Our target was a tRNA adenosine deaminase-associated protein from Actinomycetes.

Target sequence: MSDEDSLDFAIVVYREDDIWEAETLPVALTSDLDGLIHALRQQPSMNGTIGLVAVGDEFFVALRVFGERVEVFLSDIAASWDFPLAQQALEYLDVPVPDEDELDAILQDEETALPAGDLSIFADLGLDEMELGILSGDIDLLPEDVLSSIAARLGFSEPFERAIDSVFG

Starting minibinder sequence: SVEAMGEAVEAAAQYLFDLADRLAGGNEELRKRLRRVAVFFISQLFVAYLLARKEEEKEEEEEEEENN

Co-folded model of the target and the binder:
Amino acid sequence: MSDEDSLDFAIVVYREDDIWEAETLPVALTSDLDGLIHALRQQPSMNGTIGLVAVGDEFFVALRVFGERVEVFLSDIAASWDFPLAQQALEYLDVPVPDEDELDAILQDEETALPAGDLSIFADLGLDEMELGILSGDIDLLPEDVLSSIAARLGFSEPFERAIDSVFG
Amino acid sequence: SVEAMGEAVEAAAQYLFDLADRLAGGNEELRKRLRRVAVFFISQLFVAYLLARKEEEKEEEEEEEENN
């Protein structure tokens, strides 16, 4: 898969000297959850180190690392059928990959993403479980748009957008 | 039983979608927002069901190993 055609990106977000910073991570990590967790651990942050990963215009994964504690949020459980990162996220969460027929029966005709994982990952920063779940389920938004909204709500839009610009620039 | 739990999650999903539609009262924007709230709750029930099914399958595998 060529990097120049990919909409995949991974960004680490952390606070240094009370200032939010954001940096891109190697695109190879967008399919490597253990590598992402390791990378986040290399940039310690008092309020936990945040990882924001967008894959294939299909889904996102949010990570938060507090030393040994790791929180994982997967925006679309169905992505586990096709994407290694989503499969790895469910494995980390100890959640089985769903059967397609079961998920279709649950969602019926509703076109929305059904999330999995640590919905409270950003609650202490002002984005509670329900807000994150509703935002992640809006399939009319691209994953990068949802992540930009998260960045705005958490207060790190500027460094996040600079990091995004460097991916596409 | 796990089978009954799966049926209950499906029934809960139908109930919550119907409730969202009734509360929206014909307002399409409100209906969409309320249905996304419903999906938030359904997601937690569905994940709980998946975990329960995994535990049952683990118990069945242990039972088969004892019988072999």
């Amino acid at each position: 898969m060529s990097d120049e055609d990919s909409l995949d990106f991974a960004i680490v977000v952390y606070r240094e000297d009370d200032i939010w910073e954001a940096e891109t991570l190697p695109v190879a990590l967008t399919s490597d959850l253990d590598g992402l967790i390791h990378a986040l651990r290399q940039q310690p942050s008092m309020n936990g180190t945040i990882g924001l990963v967008a894959v294939g215009d299909e889904f996102f994964v949010a990570l938060r690392v507090f030393g040994e504690r790791v929180e994982v949020f997967l925006s679309d459980i169905a992505a586990s059928w096709d994407f290694p990162l989503a499969q790895q996220a469910l494995e980390y969460l100890d959640v089985p990959v769903p059967d397609e027929d079961e998920l279709d029966a649950i969602l019926q005709d509703e076109e929305t993403a059904l999330p999995a994982g640590d919905l409270s990952i950003f609650a202490d920063l002002g984005l509670d479980e329900m807000e994150l779940g509703i935002l992640s389920g809006d399939i009319d938004l691209l994953p990068e748009d949802v992540l930009s909204s998260i960045a705005a709500r958490l207060g790190f839009s500027e460094p996040f957008e600079r990091a995004i610009d460097s991916v596409f620039g | 039983s796990v089978e009954a739990m799966g049926e209950a999650v499906e029934a809960a999903a139908q109930y919550l979608f119907d409730l969202a539609d009734r509360l929206a009262g014909g307002n399409e924007e409100l209906r969409k927002r309320l249905r996304r709230v419903a999906v938030f709750f359904i997601s937690q029930l569905f994940v709980a069901y998946l975990l329960a099914r995994k535990e049952e399958e683990k118990e069945e595998e242990e039972e088969e190993e004892e019988n072999n």

Every structure and every effect on binding that follows was predicted by computation, and none was measured.

## Mutant 1: K54R

Let's begin on the binder's second helix with K54R. The original lysine formed a salt bridge with target D94 and rested against target P96.

The calculation found essentially no difference, so we kept the starting design. Arginine made the same contacts, which suggested that either long, positively charged side chain could do this job.

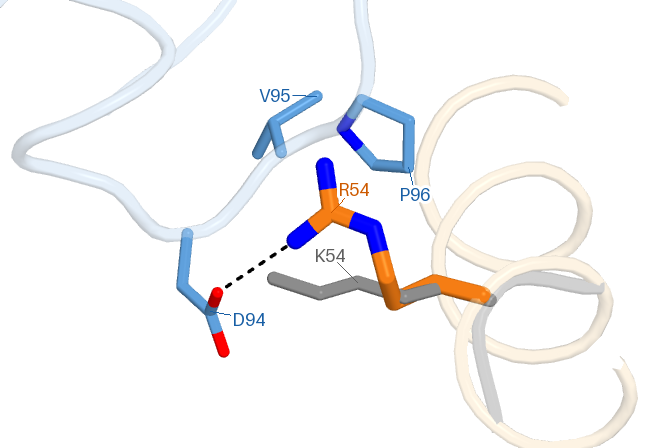
K54R near target D94, V95 and P96, with the old side chain in gray, the new one in orange and target residues in blue. These views use one predicted model apiece and draw its polar contacts as dashes; only those that persist from model to model count as bonds in the text.

## Mutant 2: Q44V and R53H

Next came Q44V and R53H, also on helix 2. Q44 only grazed target L119, while R53 formed salt bridges with target D99 and E102.

This mutant was predicted to bind worse and was set aside. Valine still grazed L119, but histidine found no lasting contact, and binder F46 lost touch with target E102. The likelier culprit was R53H, since a shorter, mostly neutral histidine is a poor partner for acidic residues.

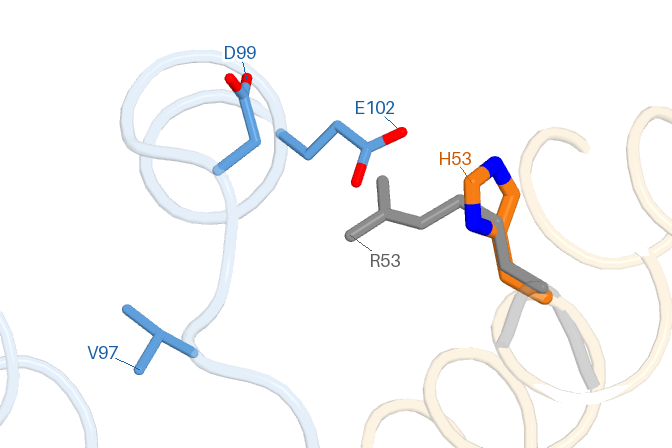
R53H with target V97, D99 and E102.

## Mutant 3: V39A and L51Q

V39A and L51Q replaced two hydrophobic residues on helix 2. V39 had leaned on target T112, and L51 on target V95.

The calculation favored the pair, making this the best design so far. Alanine just skimmed target T112, A113 and L114. Glutamine stayed against V95 and added a hydrogen bond to the backbone of target L93. That bond was a plausible source of the gain, though we could not separate it from the smaller side chain at 39.

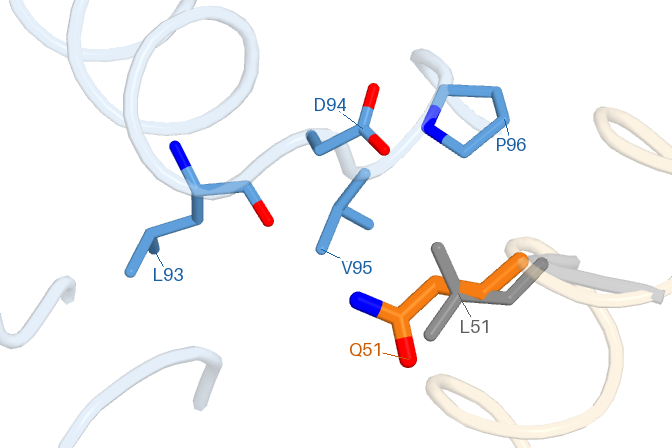
L51Q beside target L93, D94, V95 and P96.

## Mutant 4: Q14L, A39L and F40Y

Onto that design went Q14L in helix 1, with A39L and F40Y in helix 2. Q14 hydrogen-bonded to target Q108, A39 skimmed target T112 through L114, and F40 lay against target L119, E129 and M130.

Together they were predicted to weaken binding and were dropped. L14 touched Q108 without the hydrogen bond, L39 pressed on T112, and tyrosine kept phenylalanine's partners. Binder F46 gained target L114, while binder Q44 lost L119. The missing bond or the added bulk at 39 might have been responsible.

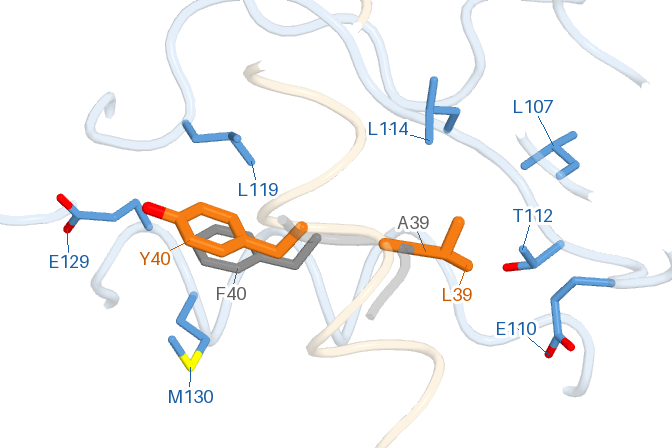
F40Y and A39L among target L107, E110, T112, L114, L119, E129 and M130.

## Mutant 5: K32E, Y49H and R53L

Now consider K32E, Y49H and R53L, all on helix 2. K32 brushed target D140, Y49 lay against target E102 and hydrogen-bonded to it, and R53 paired with target D99 and E102.

The calculation strongly disfavored this combination. H49 kept the hydrogen bond, but L53 hardly reached E102, and E32 put a negative charge beside D140. Removing positive charge and adding negative charge probably suited this acidic surface badly.

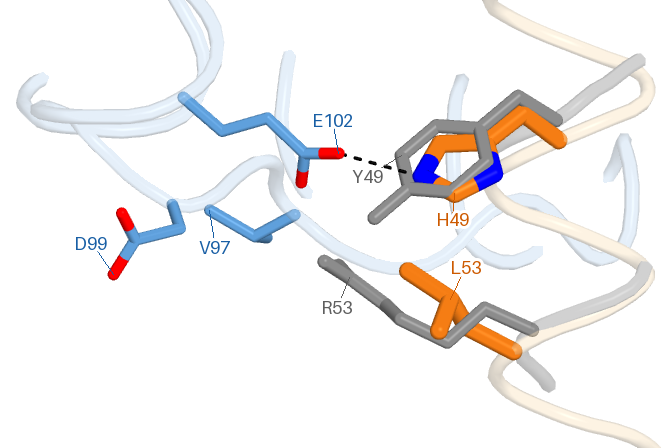
R53L and Y49H with target V97, D99 and E102.

## Mutant 6: K54Y

K54Y brought us back to the lysine that lay along target D94 and P96 and formed a salt bridge with the aspartate.

Tyrosine was predicted to weaken binding, so lysine stayed. The ring touched the same residues but could not supply the salt bridge, and binder R53 also lost its bridge to target D99. Recall that arginine had been tolerated here: the charge seemed to be what mattered.

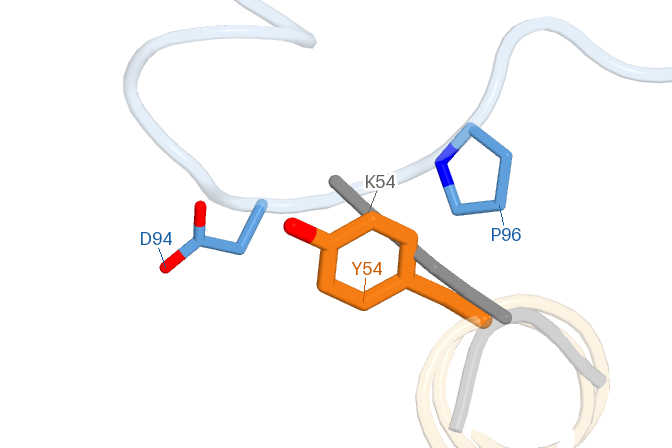
K54Y next to target D94 and P96.

## Mutant 7: R36M

Earlier in helix 2, R36M replaced an arginine that rested on target G137 and D138, forming a salt bridge with the latter.

Predicted binding was about the same, and the substitution was not adopted. Methionine gave up the bridge but lay across target I134, G137 and D138. Perhaps its hydrophobic contact made up for the lost charge pair.

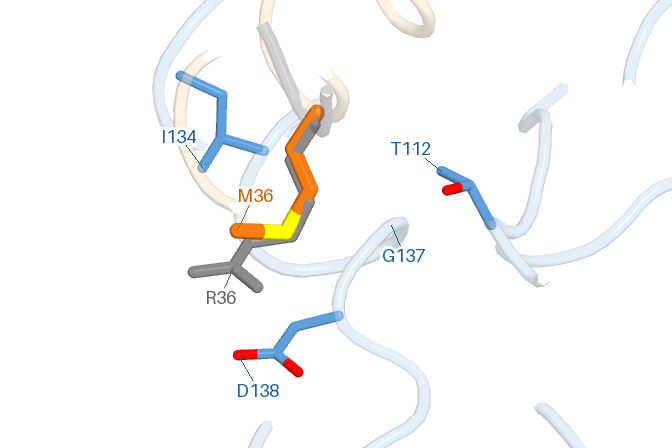
R36M with target T112, I134, G137 and D138.

## Mutant 8: L50V

What about one carbon fewer? L50V shortened a helix 2 leucine that sat against target P96 and P98.

This mutant was predicted to bind far worse. Valine reached P96 but not P98; meanwhile binder V47 lost target A116, and binder R53 lost its bridge to target D99. Leucine's length apparently helped seat this stretch against the target loop, and valine's lower preference for helices may have added to the cost.

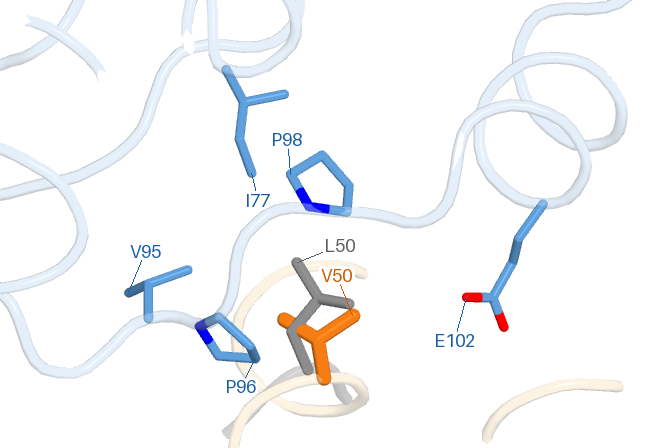
L50V among target I77, V95, P96, P98 and E102.

## Mutant 9: F40I

In the middle of helix 2, F40I removed the aromatic ring that contacted target L119, E129 and M130.

The calculation had no real preference, so phenylalanine remained. Isoleucine settled against target M130 and G133, binder V37 picked up M130, and binder V47 lost target A116. This patch seemed able to accept a different hydrophobic shape.

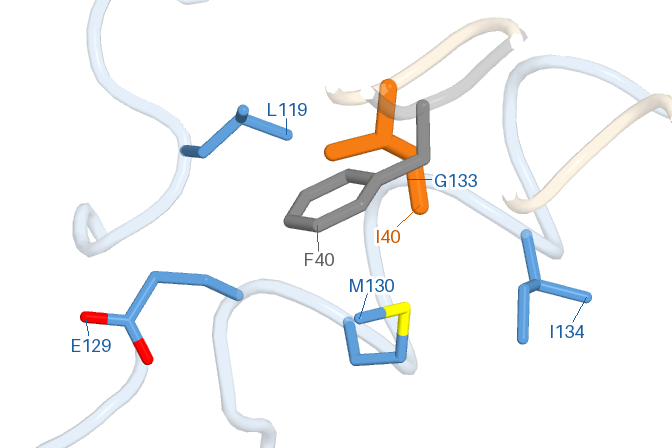
F40I with target L119, E129, M130, G133 and I134.

## Mutant 10: R31V, K32Q and F41K

Then came R31V, K32Q and F41K on helix 2. R31 and K32 made glancing contact with target E110 and D140, respectively, and F41 rested on target M130.

The trio was predicted to weaken binding greatly. None of the new residues held a steady contact, and binder R53 lost its bridge to target D99. Lysine was probably a poor replacement for a ring beside methionine, although losing the positive charges at 31 and 32 could also have mattered.

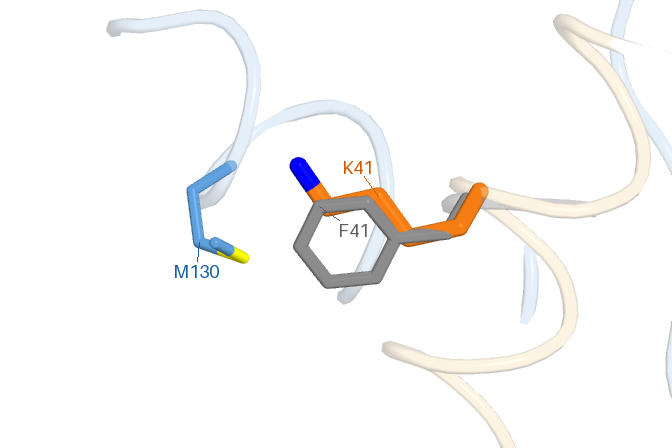
F41K and target M130.

## Mutant 11: F17L, F46L and L50I

F17L, F46L and L50I each exchanged one hydrophobic residue for another. On helix 1, F17 touched target L107 and E110. On helix 2, F46 nestled among target I77, P98, E102, L103 and I106, and L50 met target P96 and P98.

The result was heavily disfavored by the calculation, which could not place the binder reliably. We therefore had no new contacts to inspect, but it appeared that side-chain shape mattered as well as hydrophobicity.

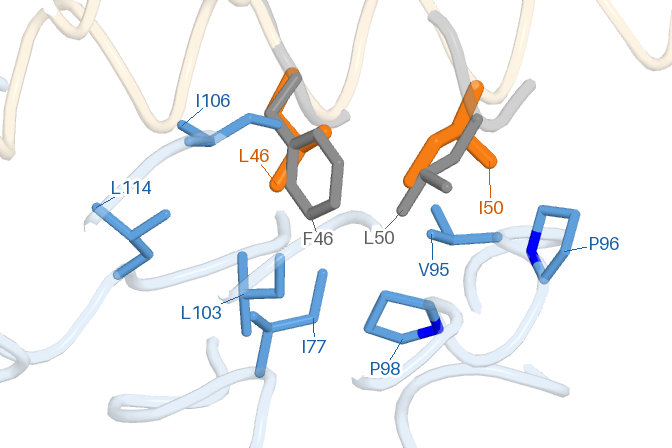
F46L and L50I with target I77, V95, P96, P98, L103, I106 and L114.

## Mutant 12: R31P and K32I

R31P and K32I altered the early part of helix 2, where the old residues only brushed target E110 and D140.

The mutant was predicted to bind much worse. Neither replacement kept hold of the target, yet such faint contacts hardly explained so large a drop. Proline may have disturbed the helix, or the lost positive charges may have attracted the acidic target from a distance.

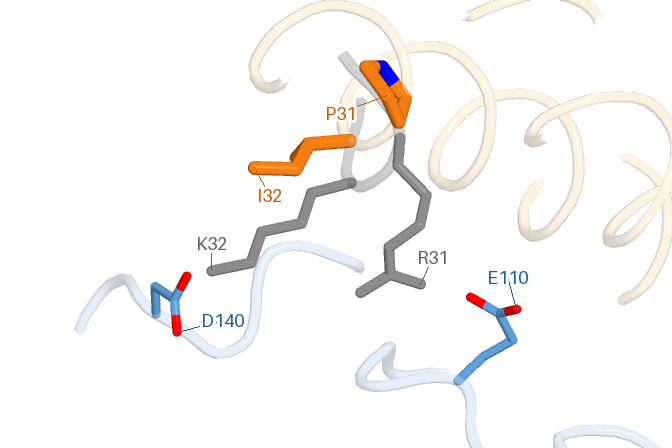
R31P and K32I with target E110 and D140.

## Mutant 13: F17L

Here we had F17L by itself, replacing the helix 1 ring that lay against target L107 and E110.

The calculation disfavored it. Leucine held on to L107 but lost E110, suggesting that the larger ring was needed to span the site. The penalty was smaller than in mutant 11, so the substitutions at 46 or 50 had probably contributed there.

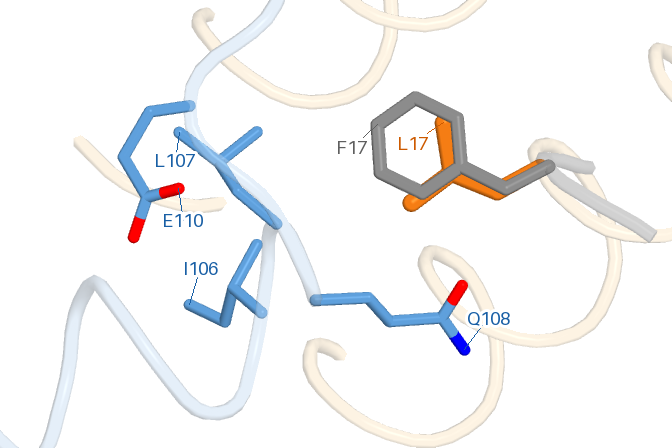
F17L near target I106, L107, Q108 and E110.

## Mutant 14: R33Y

R33Y changed a helix 2 arginine that had no persistent contact with the target.

This substitution was predicted to strengthen binding, and it joined V39A and L51Q in the best design so far. Tyrosine lay against target I134. Because it came alone, we could credit the substitution itself, most likely for extending the interface with a ring over a hydrophobic side chain.

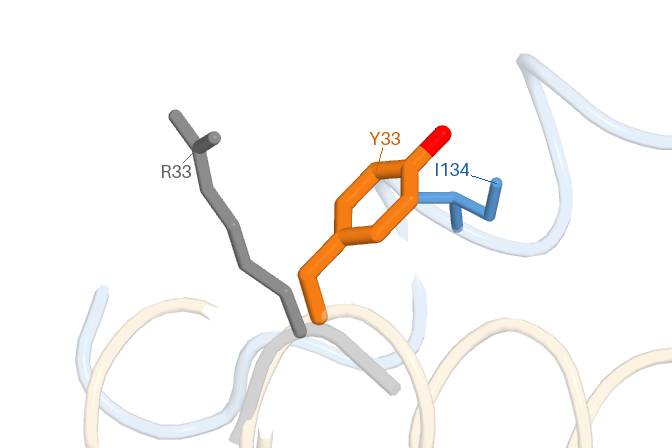
R33Y beside target I134.

## Mutant 15: F40W, L50V and R53H

F40W, L50V and R53H were tried on that new background. F40 contacted target L119, E129 and M130; L50 met target P96 and P98; and R53 bridged to target D99 and E102.

This combination was predicted to bind far worse, and no trustworthy bound arrangement emerged. L50V had already been costly alone, and R53H had appeared in a disfavored pair, so we learned little about tryptophan itself.

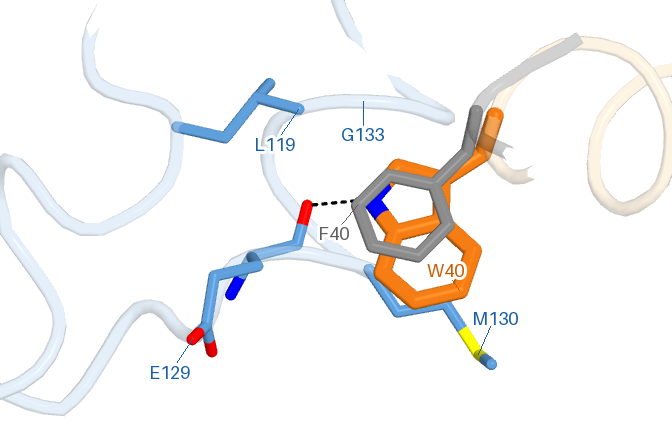
F40W with target L119, E129, M130 and G133.

## Mutant 16: Q14K, R35V and F40Y

Next, Q14K on helix 1 accompanied R35V and F40Y on helix 2. Q14 by then only grazed target Q108, R35 formed a salt bridge with target E110, and F40 still met target L119, E129 and M130.

The calculation favored this mutant, and all three substitutions entered the best design so far. K14 and Y40 kept their predecessors' contacts, while V35 traded the salt bridge for a fit against target E110 and T112. Binder A39, I42 and F46 gained contact with target T112, L114 and E102, respectively, although binder K32 lost a bridge to target D140 and binder Y49 lay less closely against E102. Snugger seating of the middle of helix 2 may have outweighed those losses, but no single substitution could claim the credit.

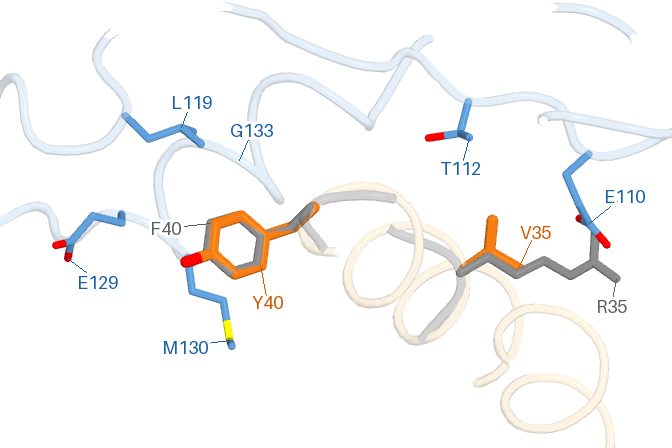
F40Y and R35V among target E110, T112, L119, E129, M130 and G133.

## Mutant 17: V9W and V37H

V9W and V37H put rings in place of two valines. V9, on helix 1, touched target I106, and V37, on helix 2, touched target I134.

Binding was predicted to weaken sharply. Tryptophan scarcely met I106. Histidine stayed against I134, but binder Y33 lost that contact, binder I42 left target L114, and binder Q51 lost its backbone hydrogen bond. Binder K32 did regain its bridge to target D140. One or both rings may have been too bulky for close seating.

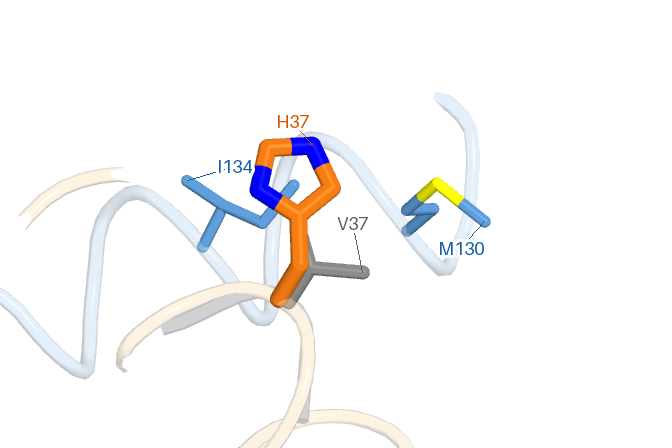
V37H with target M130 and I134.

## Mutant 18: F17V, A39T and V47G

F17V, A39T and V47G again involved both helices. F17 lay against target L107 and E110, A39 against target T112, and V47 against target V95 and A116.

The calculation disfavored these by a wide margin. V17 kept only E110, and glycine made no stable contact, although T39 reached target L114 as well as T112. Among other shifts, binder Q51 lost its hydrogen bond and binder R36 gained one to the backbone of target I134. Stripping hydrophobic surface from 17 and 47 was a likely cause, and glycine may also have loosened the helix.

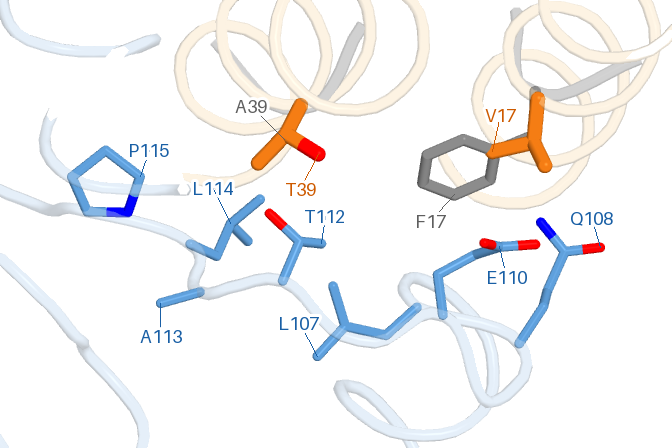
A39T and F17V near target L107, Q108, E110 and T112 through P115.

## Mutant 19: V35R, A39I and S43A

V35R restored an original helix 2 residue, alongside A39I and S43A. V35 had touched target E110 and T112, A39 touched T112, and S43 lay against target L114 and P115.

This mutant was predicted to bind worse and was not kept. R35 formed salt bridges with target D109 and E110, and I39 and A43 retained the old partners. However, binder R31 lost its bridge to E110, binder I42 lost L114, and binder Q51 lost its hydrogen bond. Larger residues at 35 and 39 may have shifted the helix, though S43A could not be excluded.

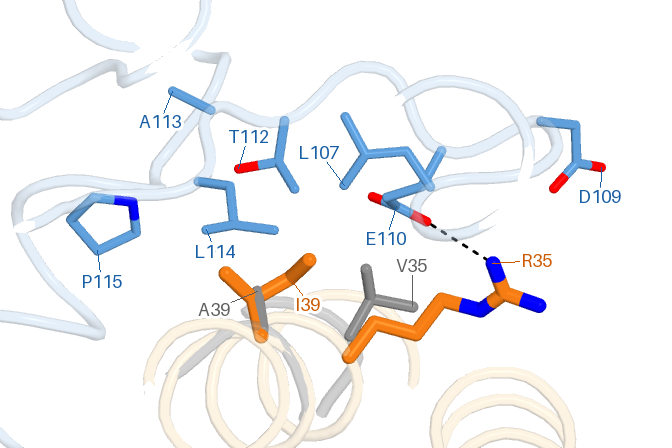
A39I and V35R near target L107, D109, E110 and T112 through P115.

## The overall best design

That left mutant 16 as the overall best, carrying Q14K, R33Y, R35V, V39A, F40Y and L51Q. It was predicted to bind far better than the starting design, with a confidently modelled interface.

Final sequence: SVEAMGEAVEAAAKYLFDLADRLAGGNEELRKYLVRVAAYFISQLFVAYLQARKEEEKEEEEEEEENN

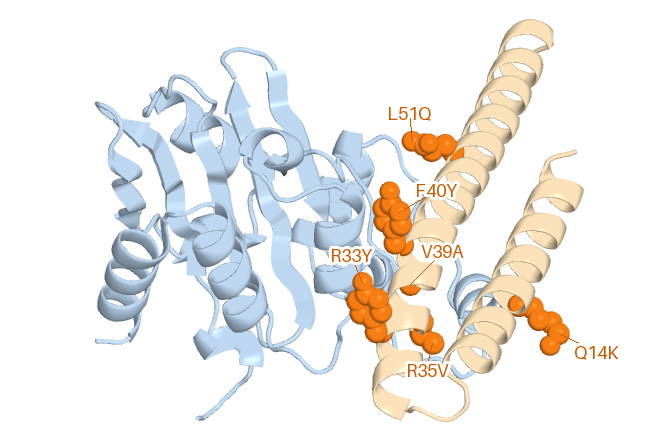
The whole final complex, with the target in pale blue, the binder in pale orange and side chains that differ from the start as orange spheres.

So what did this target want? The predictions favored a largely hydrophobic face along binder helix 2: F46 among target P98, L103, I106 and L114; V47 and L50 along the target loop around V95 and P96; and Y33, V37 and F41 over target I134 and M130. Helix 1 added small residues, V9 and A13, against target I106, and F17 against target L107. Single substitutions gave the clearest support for leucine at 50, phenylalanine at 17 and tyrosine at 33, whereas 36 and 40 allowed some variety.

Around that face, the predictions favored a positive charge at binder position 54 for target D94, and probably arginine at 53 for target E102. Compact residues at 35 and 39, and glutamine at 51 reaching the backbone of target L93, were favored too, though only tested in combinations.

The things to avoid, by these calculations, were shortening binder L50 or F17 and removing the charge at 54. With less certainty, they also argued against bulky residues at 9, 37 and 39, lysine at 41, proline or glycine within helix 2, and giving up the positive charges at 31, 32 and 53 that faced this acidic target.